Designing a minibinder against a Pucciniomycotina phosphotyrosine protein phosphatase I domain-containing protein

The binder covers a patch of helices and loops on this target, where an isoleucine and several prolines offer nonpolar surface beside a positively charged lysine and arginine.

Target sequence: MAKLNVMIVCLGNICRSPLGGAVLAHLIKTRGLSADFDRIESCGTAGYHIGEEPDERSVAVCRKHGVPINSLAQQINPQHFHDFDWILASDKNNLKNLQRIQPPGSRAQVVLFGSFDDQQPIADPYYQRDGFEATYDQILRYCNAFLAHLGYGDAQANL

Starting binder, 63 residues: MRYRDLSPEERDRFLDAVGDLYEEAVRQGNGALADRYWQAQLRIIAGDEDDEDYAYLQRALRQ

The binder's first helix runs past target Lys96, Arg100, Pro103 and Pro104, while its second covers target Ile101 and reaches toward Tyr48. All structures and binding changes here are computed, not measured. Each candidate is made from the best design so far, the incumbent, and compared with it.

1. Does Ala46 to Lys, in the second helix, make the binder stick better? Prediction: no, it makes binding far worse. Binder Ala46 rests against the target's own Ala46, and its backbone hydrogen-bonds to target Tyr48. With lysine, no reliable bound arrangement emerges, perhaps because a long, charged side chain cannot fit so close to the target.

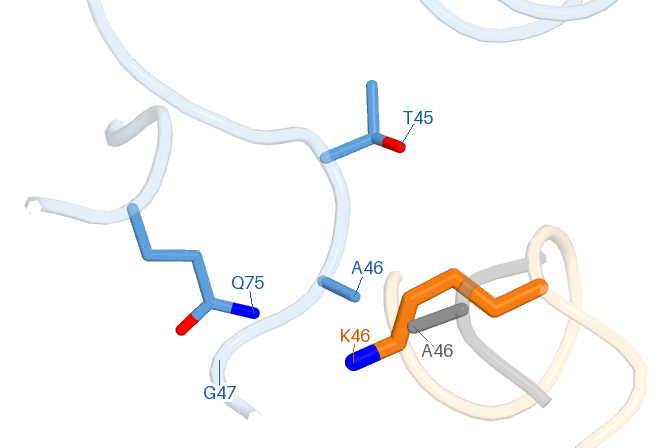
Ala46 to Lys near target Thr45, Ala46, Gly47 and Gln75, with the old side chain gray, the new one orange and target residues blue. Throughout, dashed lines are the polar contacts of just the one model drawn; the text counts only contacts that most of the models share.

2. Might Leu15 to Ile in the first helix, with Gln41 to Met in the second, make this a weaker binder? Prediction: yes, a much weaker binder. Leu15 originally touches target Arg100, and Gln41 touches target Ile101. The edited binder cannot be placed with confidence, and this pairing cannot tell us which edit is responsible.

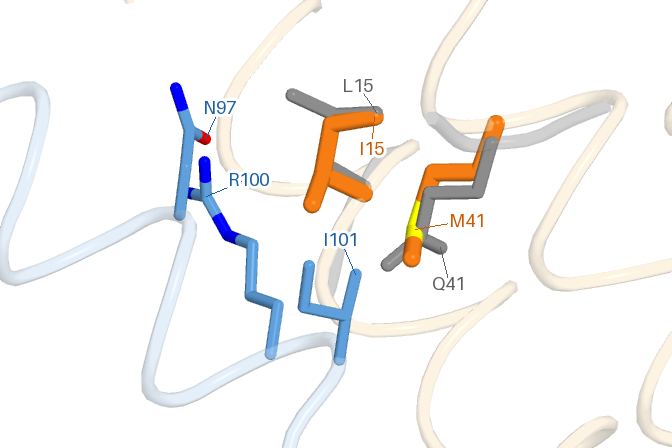
Leu15 to Ile and Gln41 to Met, overlaid on the incumbent's pose near target Asn97, Arg100 and Ile101.

3. Does binding rise after Asp16 to Gln and Ala46 to His? Prediction: no, it falls sharply. Asp16, in the first helix, forms a salt bridge with target Arg100 that neutral glutamine cannot reproduce, while histidine adds bulk near target Tyr48. Either could explain why the binder's placement becomes uncertain.

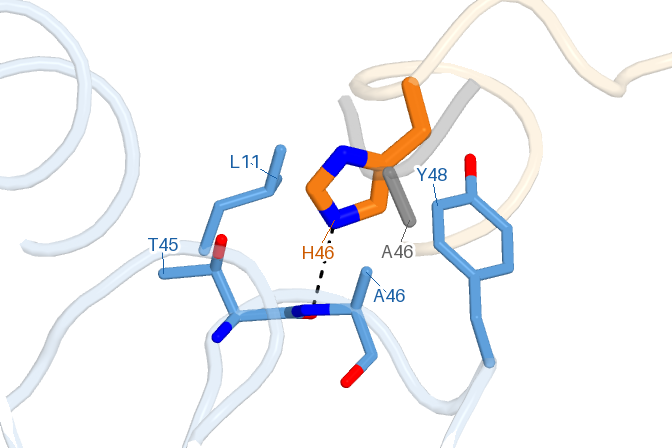
Ala46 to His beside target Leu11, Thr45, Ala46 and Tyr48.

4. Do Ile45 to Gln and Ala46 to Met weaken the binder? Prediction: yes, greatly. Ile45, in the second helix, lies against target Asn97 and Ile101. The edits make that position polar and enlarge its neighbor, and no dependable complex results. Their separate effects remain unknown.

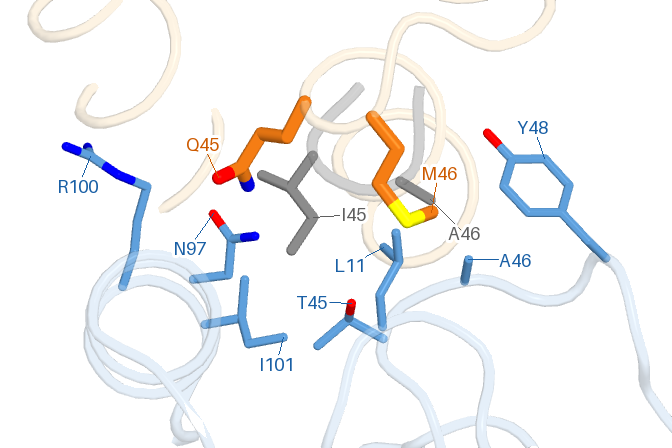
Ile45 to Gln and Ala46 to Met, with target Ala46, Tyr48, Asn97 and Ile101.

5. In your view, does Asp16 to His help the binder stick? Prediction: no, binding is far worse. The binder has no well-defined position once this acid is gone. Histidine is mostly neutral, so losing the salt bridge to target Arg100 is a likely cause.

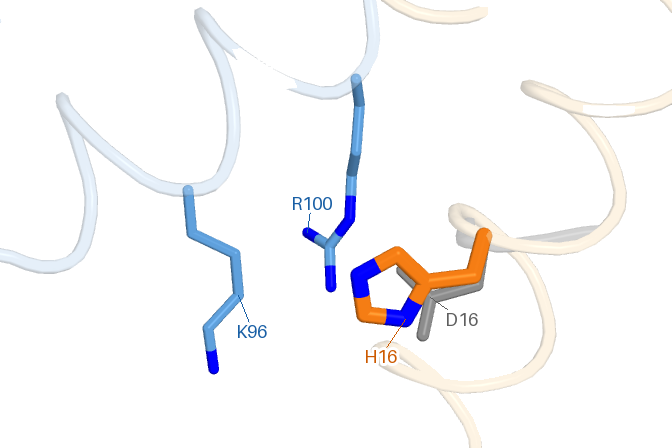
Asp16 to His, overlaid on the incumbent's pose beside target Lys96 and Arg100.

6. Would Gly19 to Ser, with Asp48 to Glu, make this a weaker binder? Prediction: not weaker; stronger, in fact. In the first helix, Gly19 only grazes target Arg100, whereas serine rests against it and hydrogen-bonds to its backbone. In a binder loop, Glu48 keeps aspartate's contact with target Tyr48 and adds hydrogen bonds to the backbone of target Gly47 and Tyr48. Extra reach may help at either site, and both edits enter the incumbent.

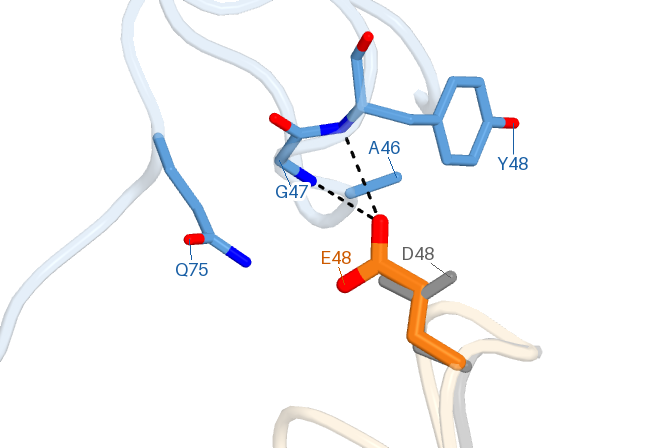
Asp48 to Glu beside target Ala46, Gly47, Tyr48 and Gln75.

7. Can you determine whether binding rises after Asp12 to Arg? Prediction: it falls steeply. Asp12, in the first helix, makes salt bridges with target Lys96 and Arg100. Arginine yields no trustworthy arrangement, plausibly because it sets positive charge against positive charge.

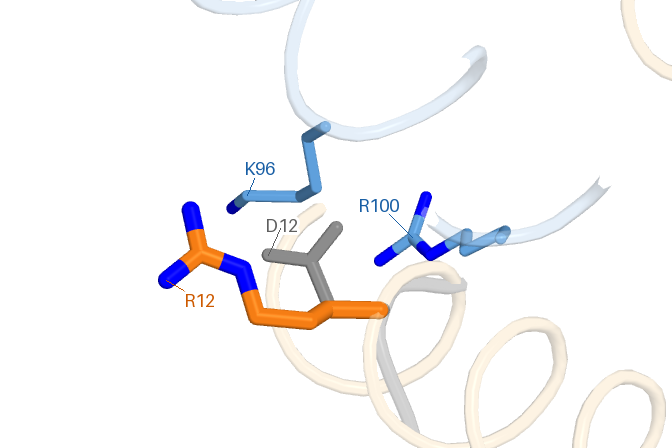
Asp12 to Arg, overlaid on the incumbent's pose beside target Lys96 and Arg100.

8. Does Ile45 to Phe make the binder weaker? Prediction: no, stronger. In the incumbent, Ile45 contacts only target Asn97, while phenylalanine also reaches Arg100 and Ile101, suggesting that the ring fills this space better. Elsewhere, binder Tyr22, Arg27 and Trp38 gain contacts with target Ile101, Pro104 and Phe81, respectively. Binder Trp38 and Glu48 lose their hydrogen bonds to target Ile101 and Gly47. Phe45 is carried forward.

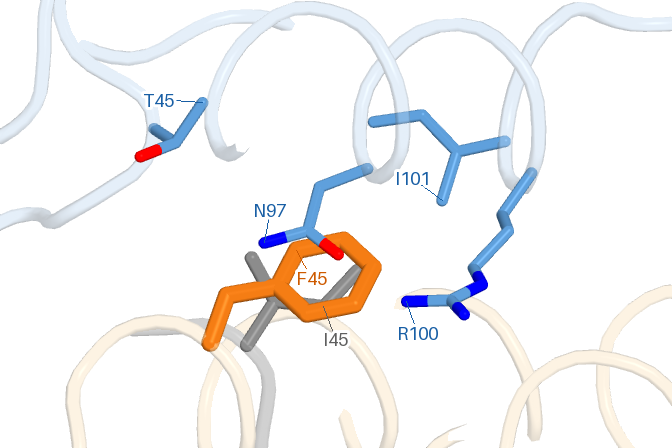
Ile45 to Phe among target Thr45, Asn97, Arg100 and Ile101.

9. Does Tyr22 to Leu, in the first helix, improve the binder's hold? Prediction: no, it makes binding much worse. Tyrosine spans target Ile101 and Pro103, but leucine reaches only Ile101, and binder Arg27 also loses target Pro104. Being nonpolar seems insufficient without the ring's reach.

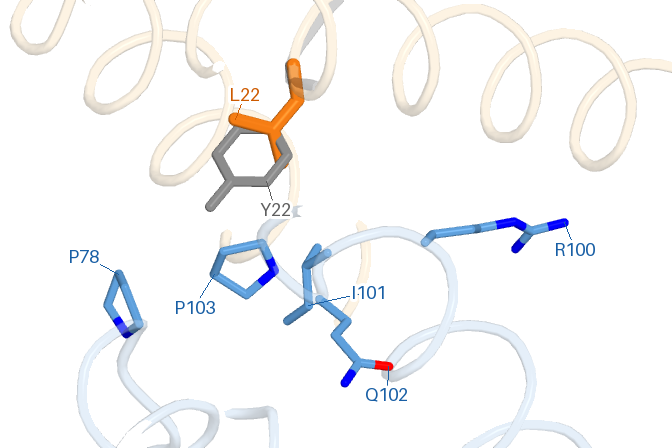
Tyr22 to Leu near target Pro78, Ile101 and Pro103.

10. Could Leu42 to Tyr, in the second helix, make this a weaker binder? Prediction: yes, a far weaker one. Leucine sits against target Gln75 and Ile101. Tyrosine leaves the binder without a convincing placement, possibly because its larger, rigid ring crowds the site.

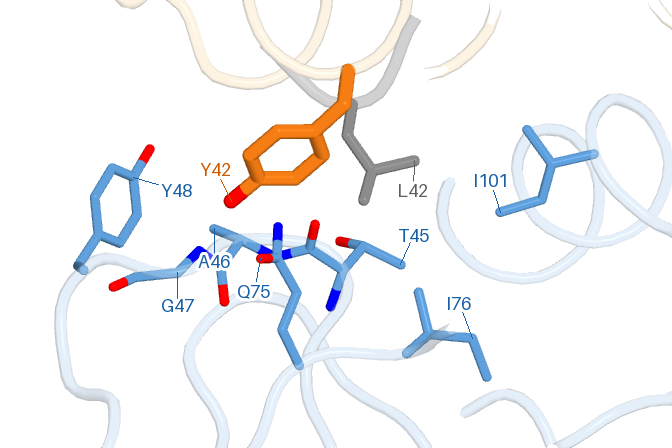
Leu42 to Tyr, overlaid on the incumbent's pose near target Tyr48, Gln75, Ile76 and Ile101.

11. Does binding rise after Asp12 to Ala? Prediction: no, it falls a long way. The salt bridges to target Lys96 and Arg100 give way to a hydrogen bond from the binder's backbone to Arg100. Binder Ser19, Tyr22 and Val26 lose contacts, although Trp38 and Leu42 gain interactions with target Ile76. Together with the arginine result, this suggests that the negative charge itself matters.

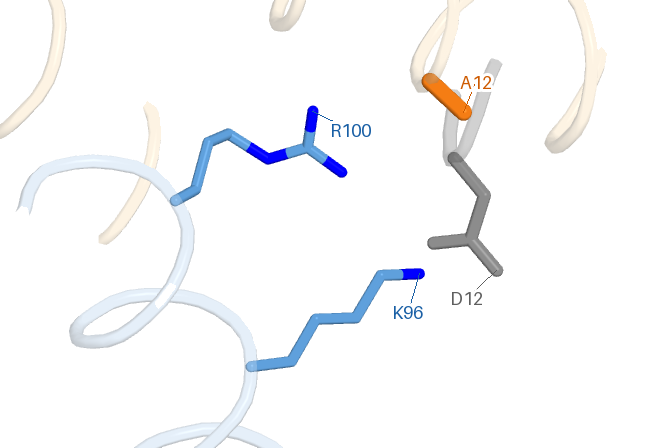
Asp12 to Ala beside target Lys96 and Arg100.

12. Does Gln41 to Met, on its own, weaken the binder? Prediction: no, it strengthens binding. Both side chains touch target Ile101, so the contacts alone do not explain the gain, though nonpolar methionine may suit isoleucine better than an amide does. Met41 joins the incumbent.

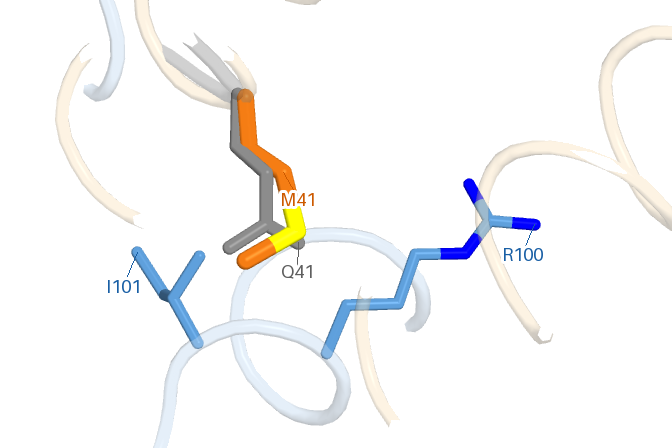
Gln41 to Met beside target Arg100 and Ile101.

13. Would you expect Trp38 to Asn, with Ala46 to Met, to make the binder stick better? Prediction: no, binding is far worse. From the second helix, Trp38 covers target Ile76, Asn77, Pro78, Phe81 and Ile101, while binder Ala46 meets target Tyr48. The candidate has no reliable bound position. Losing the broad ring, crowding position 46, or both could be responsible.

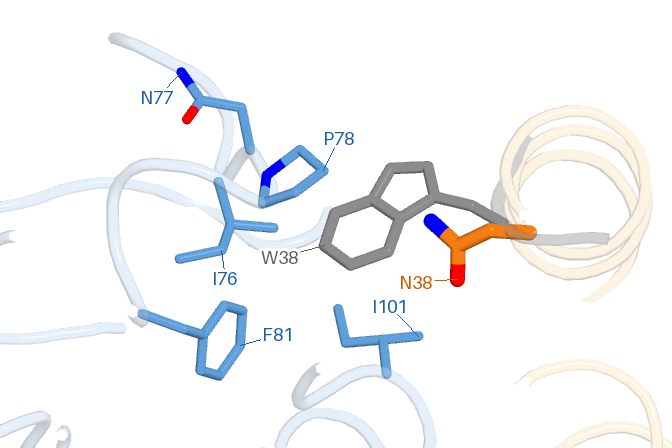
Trp38 to Asn, overlaid on the incumbent's pose among target Ile76, Asn77, Pro78, Phe81 and Ile101.

14. Might Glu23 to Lys and Arg27 to Glu, both in the first helix, make this a weaker binder? Prediction: not weaker, just about equivalent. Both positions still touch target Pro104, and Lys23 adds a hydrogen bond to the backbone of target Gln99. Proline is uncharged, which may explain why the paired reversal is tolerated. The incumbent stays.

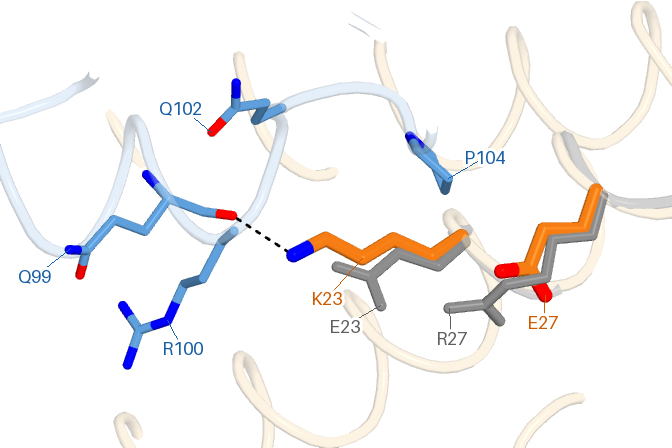
Glu23 to Lys and Arg27 to Glu near target Gln99, Arg100, Gln102 and Pro104.

15. Does binding rise after Phe45 to Leu? Prediction: no, it drops sharply. Leucine keeps target Asn97 but loses Arg100 and Ile101. The contacts that binder Tyr22, Arg27 and Trp38 gained with phenylalanine also vanish, although Trp38 recovers its hydrogen bond. This near reversal of candidate 8 suggests that the ring helps seat the wider interface.

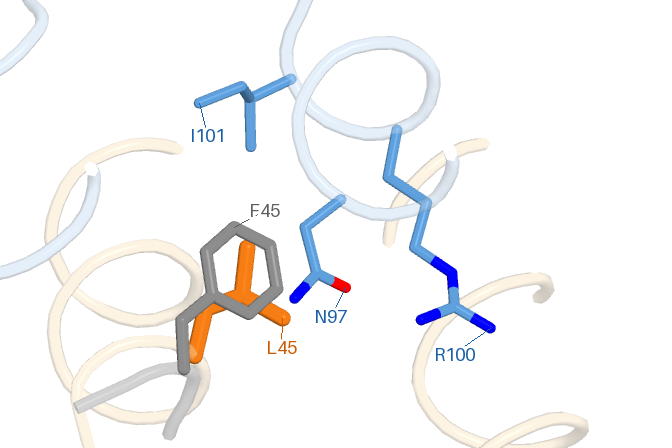
Phe45 to Leu beside target Asn97, Arg100 and Ile101.

16. Does Leu15 to Ile, on its own, make the binder weaker? Prediction: yes, much weaker. Either residue touches target Arg100, but binder Arg27, Trp38 and Leu42 lose contact with target Pro104, Phe81 and Ile101, respectively. Isoleucine branches closer to the backbone and may shift how the helices sit. This edit could also account for candidate 2, though the surrounding design differs.

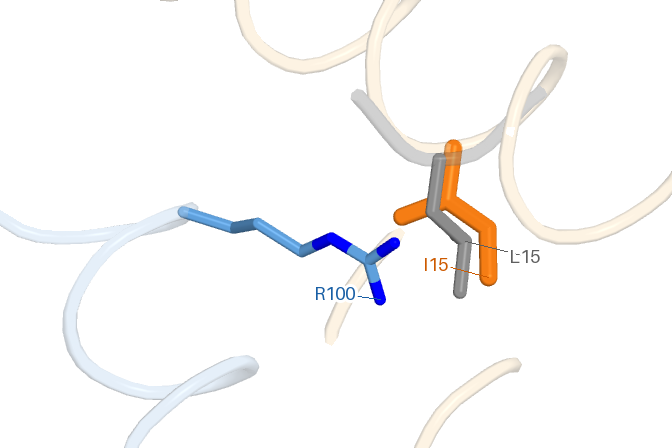
Leu15 to Ile beside target Arg100.

17. Does Glu23 to Asp make the binder stick better? Prediction: no, binding stays roughly where it was. The shorter acid still touches target Pro104, so length appears to matter little here. The edit is not kept.

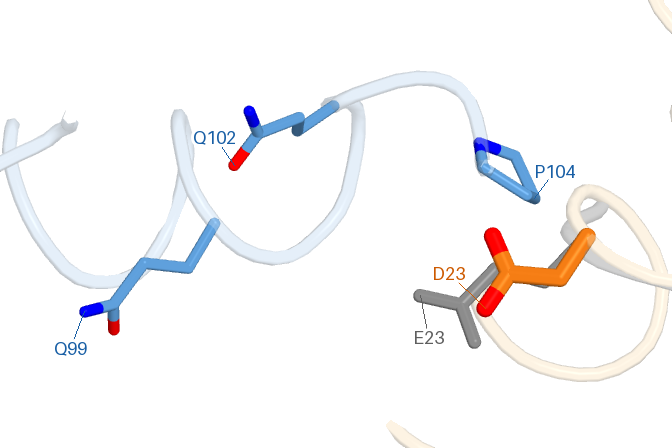
Glu23 to Asp near target Gln99, Gln102 and Pro104.

The best design overall is candidate 12, which carries Gly19 to Ser, Gln41 to Met, Ile45 to Phe and Asp48 to Glu. It is predicted to bind far better than the starting design, with a confidently modelled interface.

Final sequence: MRYRDLSPEERDRFLDAVSDLYEEAVRQGNGALADRYWQAMLRIFAGEEDDEDYAYLQRALRQ

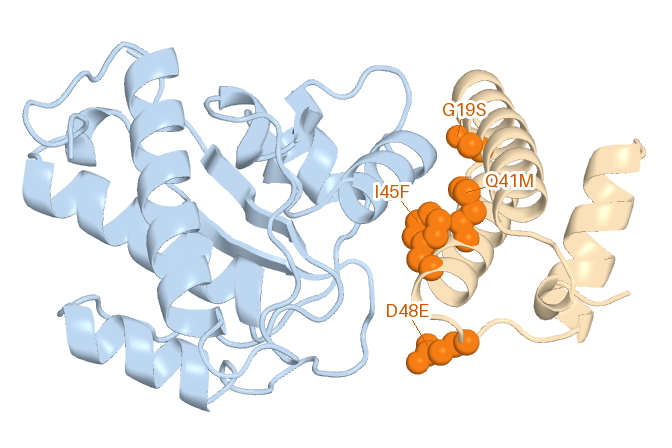
The whole final complex, with the target pale blue, the binder pale orange and side chains that differ from the start as orange spheres.

What does this target want from a binder? The predictions favor acids at binder positions 12 and 16, facing the positive patch of target Lys96 and Arg100, with leucine at 15 lying against the arginine. Around target Ile101 they favor a largely nonpolar cluster on the binder: aromatic rings at 22 and 45, methionine at 41, leucine at 42 and probably tryptophan at 38, whose replacement is tested only alongside another edit. Binder Ser19 and Glu48 are favored as a pair, while positions 23 and 27 tolerate the changes tried beside target Pro104.

The predictions argue against removing the binder's acids at 12 or 16, trading the rings at 22 or 45 for leucine, or placing isoleucine at 15 or tyrosine at 42. They also favor keeping binder position 46 small, since every candidate that enlarges it fares much worse, although only lysine is tested alone.